# Fitting an antibody to the Kremen protein 1 WSC domain

This site on the WSC domain of human Kremen protein 1 mixes aromatic rings with small polar side chains and exposed charges. Covering such a surface displaces water, so a binder must match its shape while compensating the polar groups it buries. Every structure and binding outcome described here comes from computation, not measurement.

Target sequence: MPGNLGCYKDHGNPPPLTGTSKTSNKLTIQTCISFCRSQRFKFAGMESGYACFCGNNPDYWKYGEAASTECNSVCFGDHTQPCGGDGRIILFDTL

Starting antibody Fv: VH: QITLKESGPTLVKPTQTLTLTCTFSGFSLDTIGNAVSWIRQPPGKALEWLALIWGRRVIPNNPSLKSRLTVTKDTSKNQVVLTMTNMDPVDTATYYCARSGSGMVIDYWGQGTLVTVSS VL: DIQMTQSPSSLSTSVGDRVTITCRASQGIDDELAWYQQKPGKAPKLLIYEASTLQSGVASRFSGSGSGTDFTFTISSLQPEDVATYFCQQYFILPYTFGQGTKLEIK

Predicted structure:
């Protein structure tokens, strides 16, 4: 997927993205990116298949990389897409 | 059948700490897509969302309440616990716990418990 | 935070009348709006989500419409058991926020 910045650990405190967030049973990579762009954030992150986080933090690598297979919980809105995992955020730029 | 029930003290003195327990059945917080919220309603006033917990994440609603709120879970007992420090008479309200599904629509509410803060 | 403003704050009308309540969001929330009914002394009950989708087990006289910022809740023919406070809630962006409510009474 274009704009994929990889899978990162999310320890919850501090969180990797501190802007705004939403959840959706129709979440896809595209809907999370579009949401974050509309809120004027540079980055979008997805966790657990339904959680979308937005932020401008350029230092996402400080949270520790995880294997891409740890971010393979399917998006609730499209089961062919990875939407992160429990304690694992898959990051995208918003374009 | 999804049910939730709030338990804890109904009378608290100013400056004391409130601890409320939400006991629920019919779903598990270990299952992705389930979340529990705490919401309060002062008498005759609007509902105020306090916190949401799923997995290891807690999302408090109000920054001024963030330092006073702690939410924890015990998934083996199907319980979520709200702790709120330094209670004040303005915190008098009915406190609810409620379940949210994957779309985060609150679809099941507990019966609520009225907590009165007075000397 | 998204402010949710309801109108009217109270309404008194007759059995069989059509009831309309509006809810306005301070910014766009797409269709991620729910309507709740709260009877005196009881917990809120979900009636409508996604602005217009009726929750399972809810009577068909209840309906909702709208998207973006302006939303409408309708009871097509008021029944005595519909005496309650009704309120909207956005779940588009955290923190969730609620309208102040509309008290509905029968004349």
């Amino acid at each position: 997927m274009p704009g994929n910045l990889g899978c990162y650990k999310d320890h919850g405190n501090p969180p990797p993205l501190t802007g705004t967030s939403k959840t959706s049973n129709k979440l896809t990579i595209q809907t999370c990116i579009s949401f974050c762009r509309s809120q004027r954030f540079k980055f979008a992150g997805m966790e657990s298949g339904y959680a979308c986080f937005c932020g401008n933090n350029p230092d996402y690598w400080k949270y520790g990389e995880a294997a891409s297979t740890e971010c393979n919980s399917v998006c609730f809105g499209d089961h062919t897409q990875p939407c992160g995992g429990d304690g694992r955020i898959i990051l995208f730029d918003t374009l | 059948q999804i049910t939730l029930k709030e338990s804890g003290p109904t009378l608290v003195k100013p400056t004391q700490t409130l601890t409320l327990t939400c006991t629920f059945s019919g779903f598990s917080l270990d299952t992705i897509g389930n979340a529990v919220s705490w919401i309060r309603q002062p008498p005759g006033k609007a509902l105020e969302w306090l916190a949401l917990i799923w997995g290891r994440r807690v999302i408090p609603n109000n920054p001024s309440l963030k330092s006073r709120l702690t939410v924890t879970k015990d998934t083996s007992k199907n319980q979520v616990v709200l702790t709120m420090t330094n209670m004040d008479p303005v915190d008098t309200a009915t406190y609810y716990c409620a379940r949210s599904g994957s779309g985060m629509v609150i679809d099941y509410w507990g019966q609520g418990t009225l907590v009165t803060v007075s000397s | 935070d998204i402010q949710m403003t309801q109108s009217p704050s109270s309404l008194s009308t007759s059995v069989g009348d059509r009831v309309t309540i509006t809810c306005r969001a301070s910014q766009g929330i797409d269709d991620e709006l729910a309507w709740y009914q709260q009877k005196p002394g009881k917990a809120p009950k979900l009636l409508i989500y996604e602005a217009s989708t009726l929750q399972s087990g809810v009577a068909s006289r209840f309906s909702g419409s709208g998207s973006g910022t302006d939303f409408t809740f309708t009871i097509s023919s008021l029944q005595p058991e519909d005496v309650a406070t009704y309120f909207c809630q956005q779940y588009f962006i955290l923190p969730y926020t609620f309208g102040q409510g509309t008290k509905l009474e029968i004349k």

The prefixes H: and L: mark the binder's heavy and light chains, and unprefixed residues belong to the target. Numbering runs sequentially along each chain. Each mutant is built on the best design so far and compared with it.

## The heavy-chain loops

Could you assess whether H:isoleucine 32 to proline makes a better or a worse binder?

Prediction: Probably a worse binder. Neither the start nor this CDR-H1 mutant can be placed reliably on the target, so contacts offer no explanation.

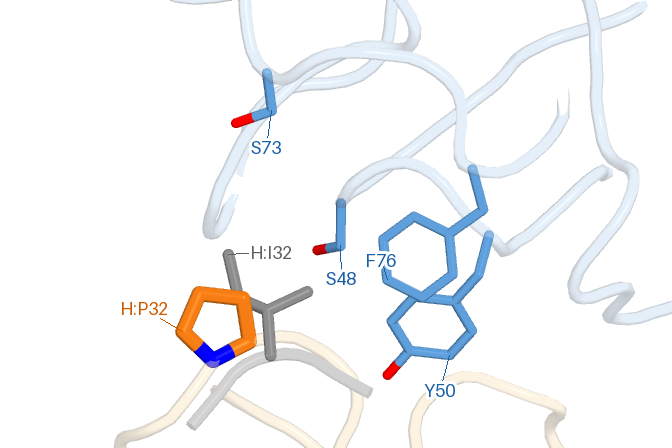
H:isoleucine 32 to proline near Tyr50 and Phe76, with the old side chain gray, the new one orange and target residues blue. Each close-up shows one of several predicted models, with close polar atoms joined by dashes; the text counts only contacts that most of the models share.

Quick check on H:methionine 104 to asparagine: gain, loss, or wash?

Prediction: Probably a loss. This CDR-H3 side chain becomes shorter and more polar, but the binding arrangement remains uncertain.

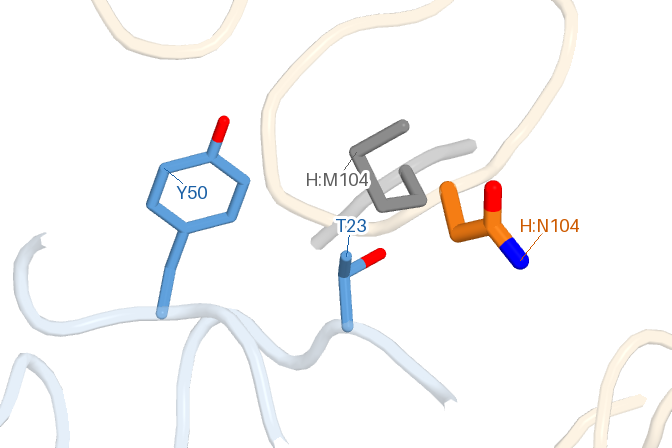
H:methionine 104 to asparagine, with Thr23 and Tyr50.

Can I order H:isoleucine 32 to glycine without worrying about losing binding?

Prediction: No, binding probably drops. Glycine removes the side chain and generally loosens a loop, though there is again no dependable complex to interpret. The start remains the best design so far.

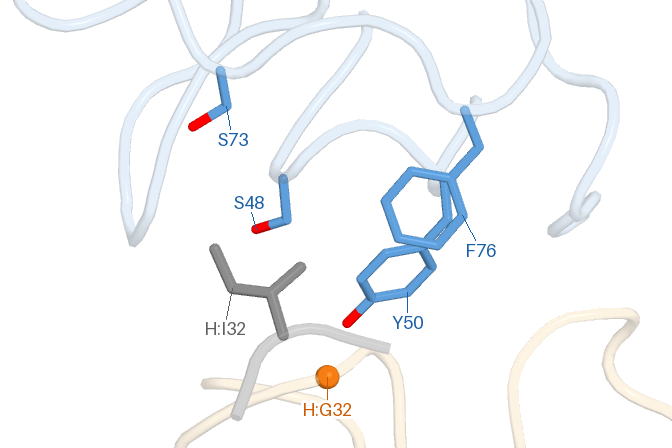
H:isoleucine 32 to glycine, with Tyr50 and Phe76.

Would one anticipate weaker binding from H:tryptophan 54 to phenylalanine?

Prediction: No, far better binding is anticipated. The binder now takes a well-defined position, with H:Phe54 in CDR-H2 resting against Ser48, Tyr50, Ala51 and Phe53. The smaller ring may fit this largely aromatic patch more easily than tryptophan does. The edit is carried forward.

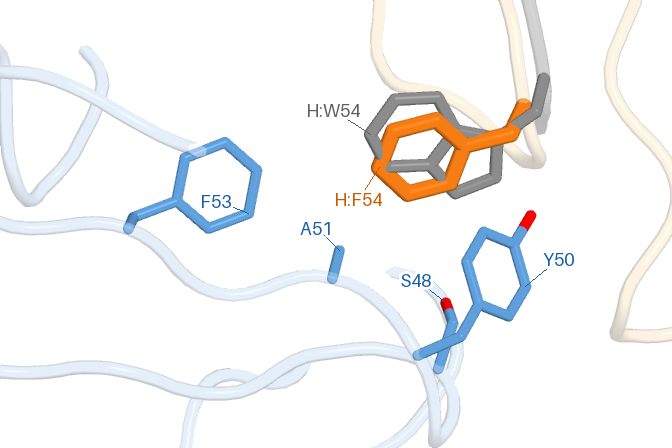
H:tryptophan 54 to phenylalanine, with Ser48, Tyr50, Ala51 and Phe53.

## Around Lys22, Asn25 and Asp86

Does L:glutamate 32 to asparagine make a better or a worse binder?

Prediction: A worse binder. L:Glu32 in CDR-L1 forms a salt bridge with Lys22, which the shorter, neutral asparagine hardly reaches. New packing elsewhere apparently cannot replace the charge pair, so glutamate stays.

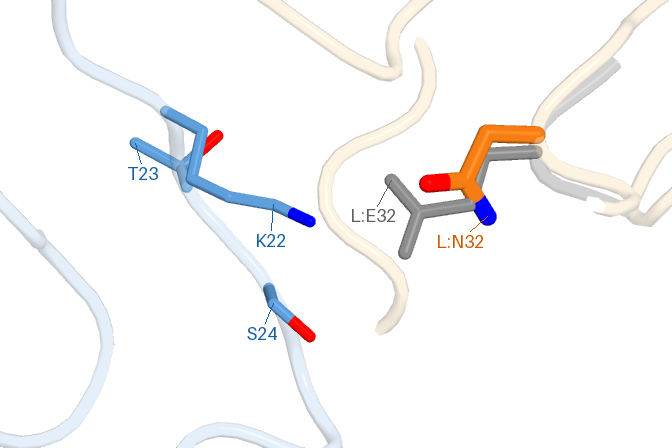
L:glutamate 32 to asparagine, with Lys22.

Is H:methionine 104 to glutamine a gain, a loss, or a wash?

Prediction: A gain. Methionine lies against Thr23, Ser24 and Tyr50, whereas glutamine hydrogen-bonds to Asn25, and neighbouring H:Gly103 gains a backbone hydrogen bond to Thr23. An amide seems to suit this polar stretch. The earlier asparagine may be too short, although its background differs. Glutamine is kept.

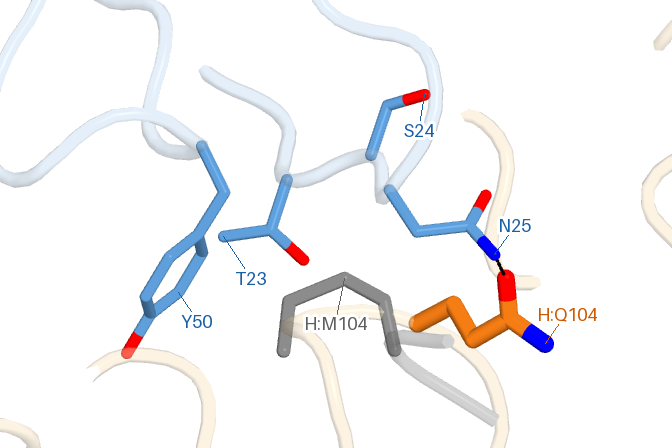
H:methionine 104 to glutamine, with Thr23, Ser24, Asn25 and Tyr50.

Can I order H:arginine 56 to glycine without sacrificing binding?

Prediction: No, binding is expected to drop. H:Arg56 in CDR-H2 touches Gly87 and holds Asp86 through a salt bridge and a backbone hydrogen bond. Glycine only grazes the target. That loss seems to outweigh any relief of repulsion from nearby Arg88, and arginine stays.

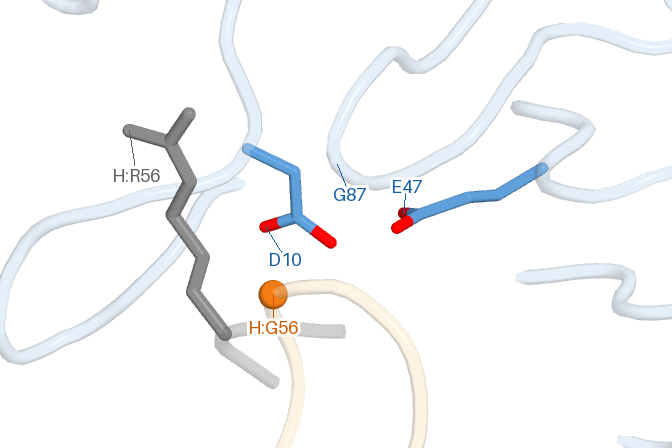
H:arginine 56 to glycine, with Asp10, Glu47 and Gly87, and the old binder overlaid on the new pose.

## Tyr50 and the stretch from Thr20 to Asn25

Would one anticipate weaker binding from combining H:isoleucine 32 to proline, H:glycine 103 to proline and L:leucine 94 to histidine?

Prediction: No, one would anticipate far better binding. In CDR-L3, L:His94 keeps leucine's backbone pairing with Ser21, adds hydrogen bonds to Ser21 and Thr20, and leans on Lys22. H:Pro32 retains only Tyr50 among isoleucine's partners. H:Pro103 loses the backbone bond to Thr23, but H:Gln104 now bonds to that residue and H:Ser102 to Asn25.

Richer hydrogen bonding and stiffer loops may both help, but no edit can be credited separately. All three are carried forward, including a proline that is probably unfavorable alone in the starting design.

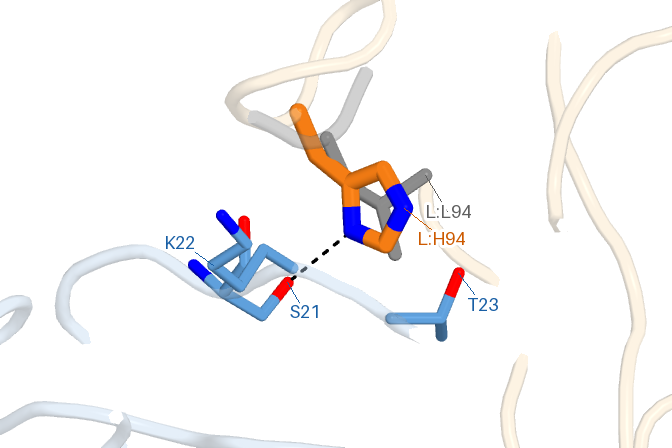
L:leucine 94 to histidine, with Ser21, Lys22 and Thr23.

Could you judge whether H:glycine 33 to tyrosine gives a better or a worse binder?

Prediction: A worse binder. Tyrosine in CDR-H1 presses against Tyr50 and Phe76, which glycine only brushes. However, the hydrogen bonds from H:Ser102 to Asn25 and H:Gln104 to Thr23 disappear, suggesting that the bulk disturbs CDR-H3.

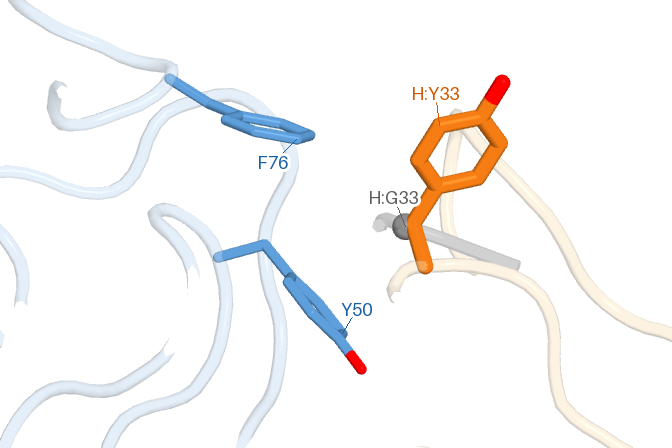
H:glycine 33 to tyrosine, with Tyr50 and Phe76.

Quick check on H:arginine 56 to asparagine, H:glutamine 104 to methionine and L:histidine 94 to phenylalanine: gain, loss, or wash?

Prediction: Loss. The Asp86 salt bridge goes, as do the side-chain hydrogen bonds to Thr23 and Ser21. Methionine and phenylalanine still cover the target, but that packing seems a poor substitute for polar pairing.

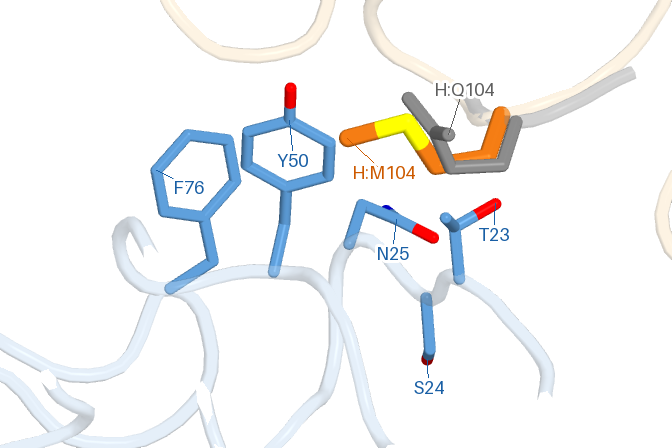
H:glutamine 104 to methionine, with Ser24, Asn25, Tyr50 and Phe76.

Can I safely combine H:glycine 33 to methionine, H:glutamine 104 to asparagine and L:histidine 94 to tyrosine?

Prediction: No, binding is expected to fall sharply. H:Met33 spreads from Thr23 across to Phe76. H:Asn104 still bonds to Thr23 but loses Asn25, and L:Tyr94 touches Ser21 without any of histidine's hydrogen bonds. Those missing bonds are a plausible cause, though the edits are not separated.

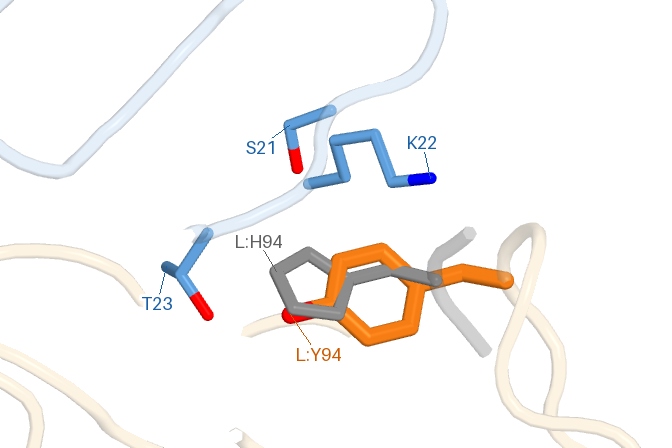
L:histidine 94 to tyrosine, with Ser21, Lys22 and Thr23.

Would one expect a mutant with H:serine 102 to aspartate, H:glutamine 104 to methionine and L:histidine 94 to phenylalanine to bind less well?

Prediction: Yes, much weaker binding is anticipated. H:Asp102 gives up serine's bond to Asn25 and sets a charge against nonpolar Phe76. The other edits replace hydrogen bonds along this stretch with packing alone, which may leave buried polar groups without partners.

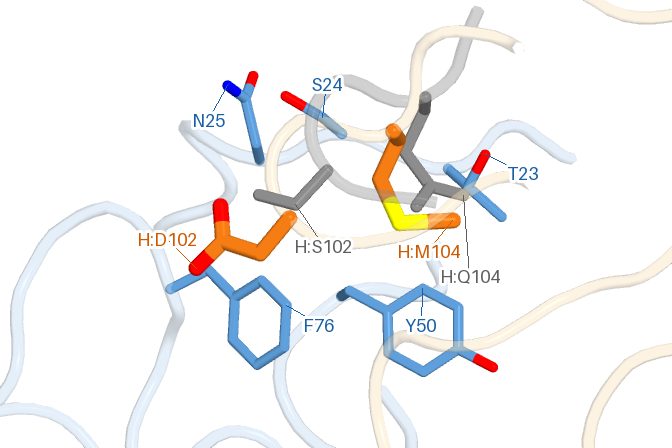
H:glutamine 104 to methionine and H:serine 102 to aspartate, with Thr23, Asn25 and Phe76.

## The aromatic patch and its surroundings

Do H:phenylalanine 54 to asparagine, H:arginine 57 to tryptophan and H:serine 102 to asparagine make a better or a worse binder?

Prediction: A far worse binder. H:Asn54 hydrogen-bonds to Tyr50 but lacks the ring that meets Thr23, Tyr50 and Phe53. H:Trp57 makes broad contact yet forfeits arginine's salt bridges to Asp10 and Glu47, while H:Asn102 scarcely meets Asn25. Any of these losses could contribute.

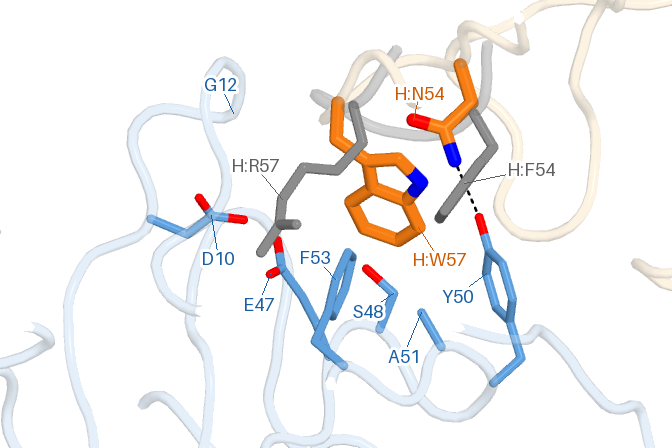
H:arginine 57 to tryptophan and H:phenylalanine 54 to asparagine, with Asp10, Glu47, Tyr50 and Phe53.

Taken together, are H:glycine 33 to tryptophan, H:phenylalanine 54 to isoleucine and H:arginine 57 to leucine a gain, a loss, or a wash?

Prediction: A loss. H:Trp33 reaches Phe76, but H:Ile54 keeps only Tyr50, and H:Leu57 retains Phe53 without the salt bridges. Hydrophobic contact alone appears insufficient where acidic residues border the patch.

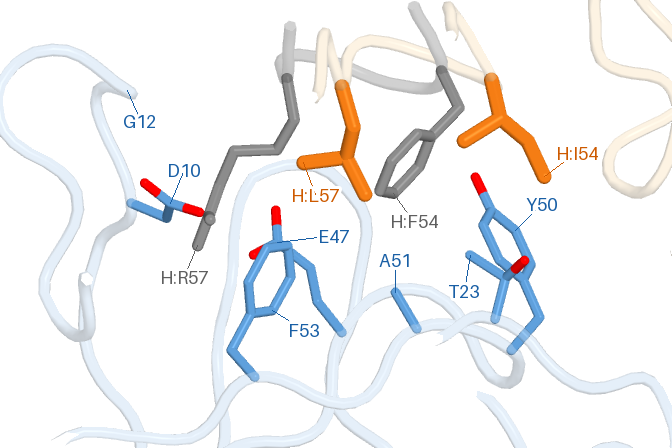
H:arginine 57 to leucine and H:phenylalanine 54 to isoleucine, with Asp10, Glu47, Tyr50 and Phe53.

Can I order H:glycine 101 to leucine, H:glutamine 104 to histidine and L:tyrosine 96 to serine without losing binding?

Prediction: No, a large drop is expected. H:Leu101 and L:Ser96 make no lasting target contact, and their predecessors make little. H:His104 sits against Asn25 without glutamine's hydrogen bonds. Altered loop shape could add to that loss, but the contacts cannot establish this.

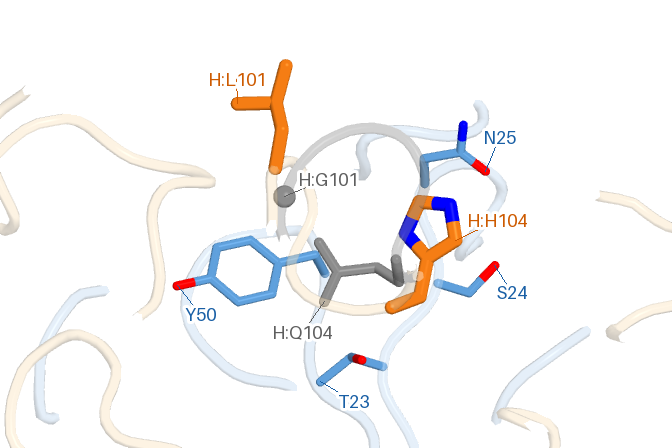
H:glutamine 104 to histidine and H:glycine 101 to leucine, with Thr23 and Asn25.

Would one anticipate weaker binding from H:glycine 33 to tyrosine, H:arginine 56 to tyrosine and L:glutamate 32 to glutamine?

Prediction: Yes, weaker binding is anticipated. H:Tyr33 meets Tyr50 and Phe76, and H:Tyr56 lies over His11, Asp86 and Gly87. The salt bridges to Asp86 and Lys22 vanish, along with that from H:Arg57 to Glu47, and the added rings apparently do not compensate.

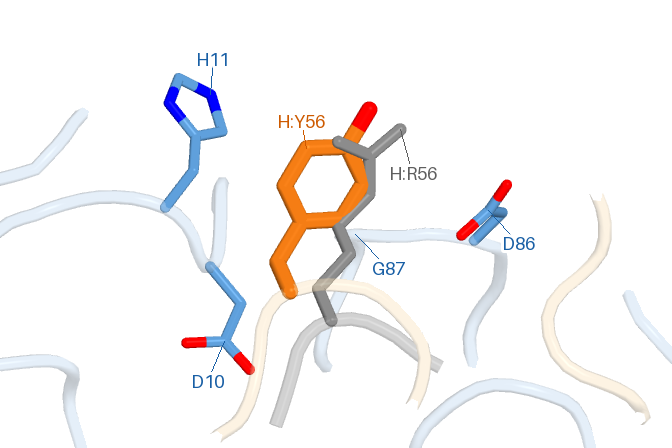
H:arginine 56 to tyrosine, with His11, Asp86 and Gly87.

Could you assess whether H:glycine 33 to isoleucine yields a better or a worse binder?

Prediction: A worse binder. Isoleucine gains packing against Asn25, Tyr50 and Phe76, but H:Gln104 exchanges its bonds to Thr23 and Asn25 for the Ser24 backbone, and H:Phe54 leaves Phe53. As with tyrosine, filling this space seems to unsettle neighbouring contacts.

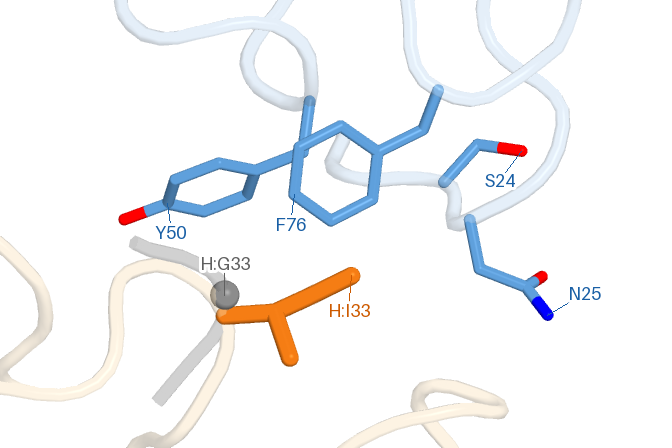
H:glycine 33 to isoleucine, with Asn25, Tyr50 and Phe76.

## Around Ser21, Phe35 and Gln39

Quick check on H:isoleucine 59 to glutamine: gain, loss, or wash?

Prediction: A large loss. Isoleucine in CDR-H2 only skims Ser21 and Phe53. Glutamine adds a hydrogen bond to Ser21, yet CDR-H3 loses its bonds to Thr23 and Asn25. The damage may be indirect, through a shift in how the binder sits.

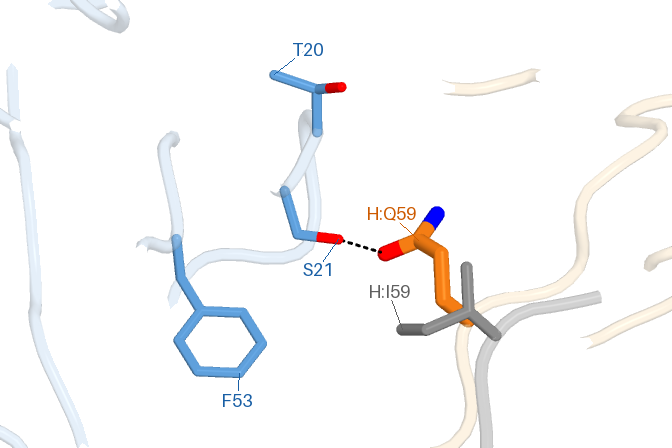
H:isoleucine 59 to glutamine, with Ser21 and Phe53.

Can I order L:isoleucine 93 to arginine without worrying about binding?

Prediction: Yes, binding should hold about steady. Isoleucine in CDR-L3 nestles against Thr20, Phe35 and Gln39. Arginine keeps Phe35 and hydrogen-bonds to Thr20 and Gln39, while H:Ser102 loses its bond to Asn25. The exchange appears even, and isoleucine stays.

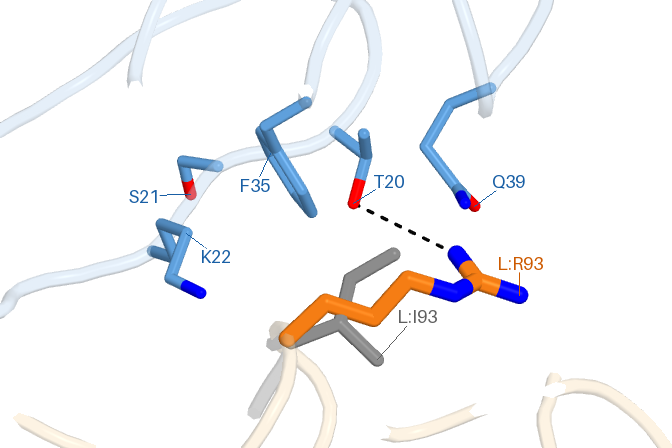
L:isoleucine 93 to arginine, with Thr20, Phe35 and Gln39.

## The whole interface

The best design overall carries H:Pro32, H:Phe54, H:Pro103, H:Gln104 and L:His94. It has a confidently modelled interface and is predicted to bind far better than the start.

Final sequence: VH: QITLKESGPTLVKPTQTLTLTCTFSGFSLDTPGNAVSWIRQPPGKALEWLALIFGRRVIPNNPSLKSRLTVTKDTSKNQVVLTMTNMDPVDTATYYCARSGSPQVIDYWGQGTLVTVSS VL: DIQMTQSPSSLSTSVGDRVTITCRASQGIDDELAWYQQKPGKAPKLLIYEASTLQSGVASRFSGSGSGTDFTFTISSLQPEDVATYFCQQYFIHPYTFGQGTKLEIK

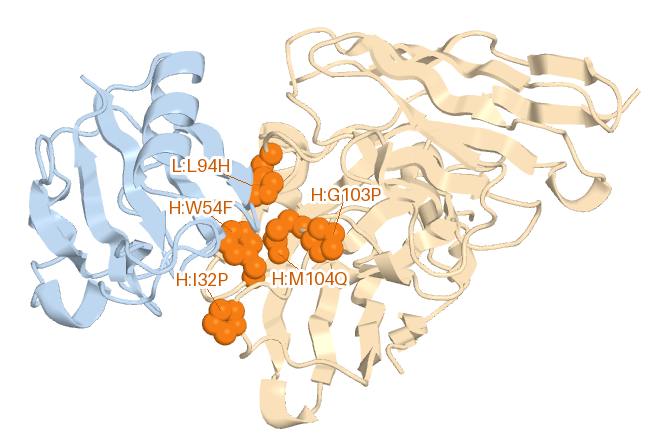
The final complex, with the target pale blue, the binder pale orange and side chains that differ from the start as orange spheres.

The predictions favor a compact aromatic ring, H:Phe54, against Tyr50 and Phe53. They also favor complementary charges: H:Arg56 for Asp86, L:Glu32 for Lys22 and, judging from combined edits, H:Arg57 for Asp10 and Glu47. From Thr20 to Asn25 they prefer hydrogen-bonding side chains, namely H:Gln104, H:Ser102 and L:His94, although only glutamine's benefit is isolated. The prolines are supported only in combination with L:His94, and L:Ile93 tolerates arginine.

The models disfavor bulk in place of H:Gly33, glutamine in place of H:Ile59, removal of the salt bridges, and hydrophobic replacements for the polar partners. Above all, they caution against adding a contact at the expense of the hydrogen bonds to Ser21, Thr23 and Asn25.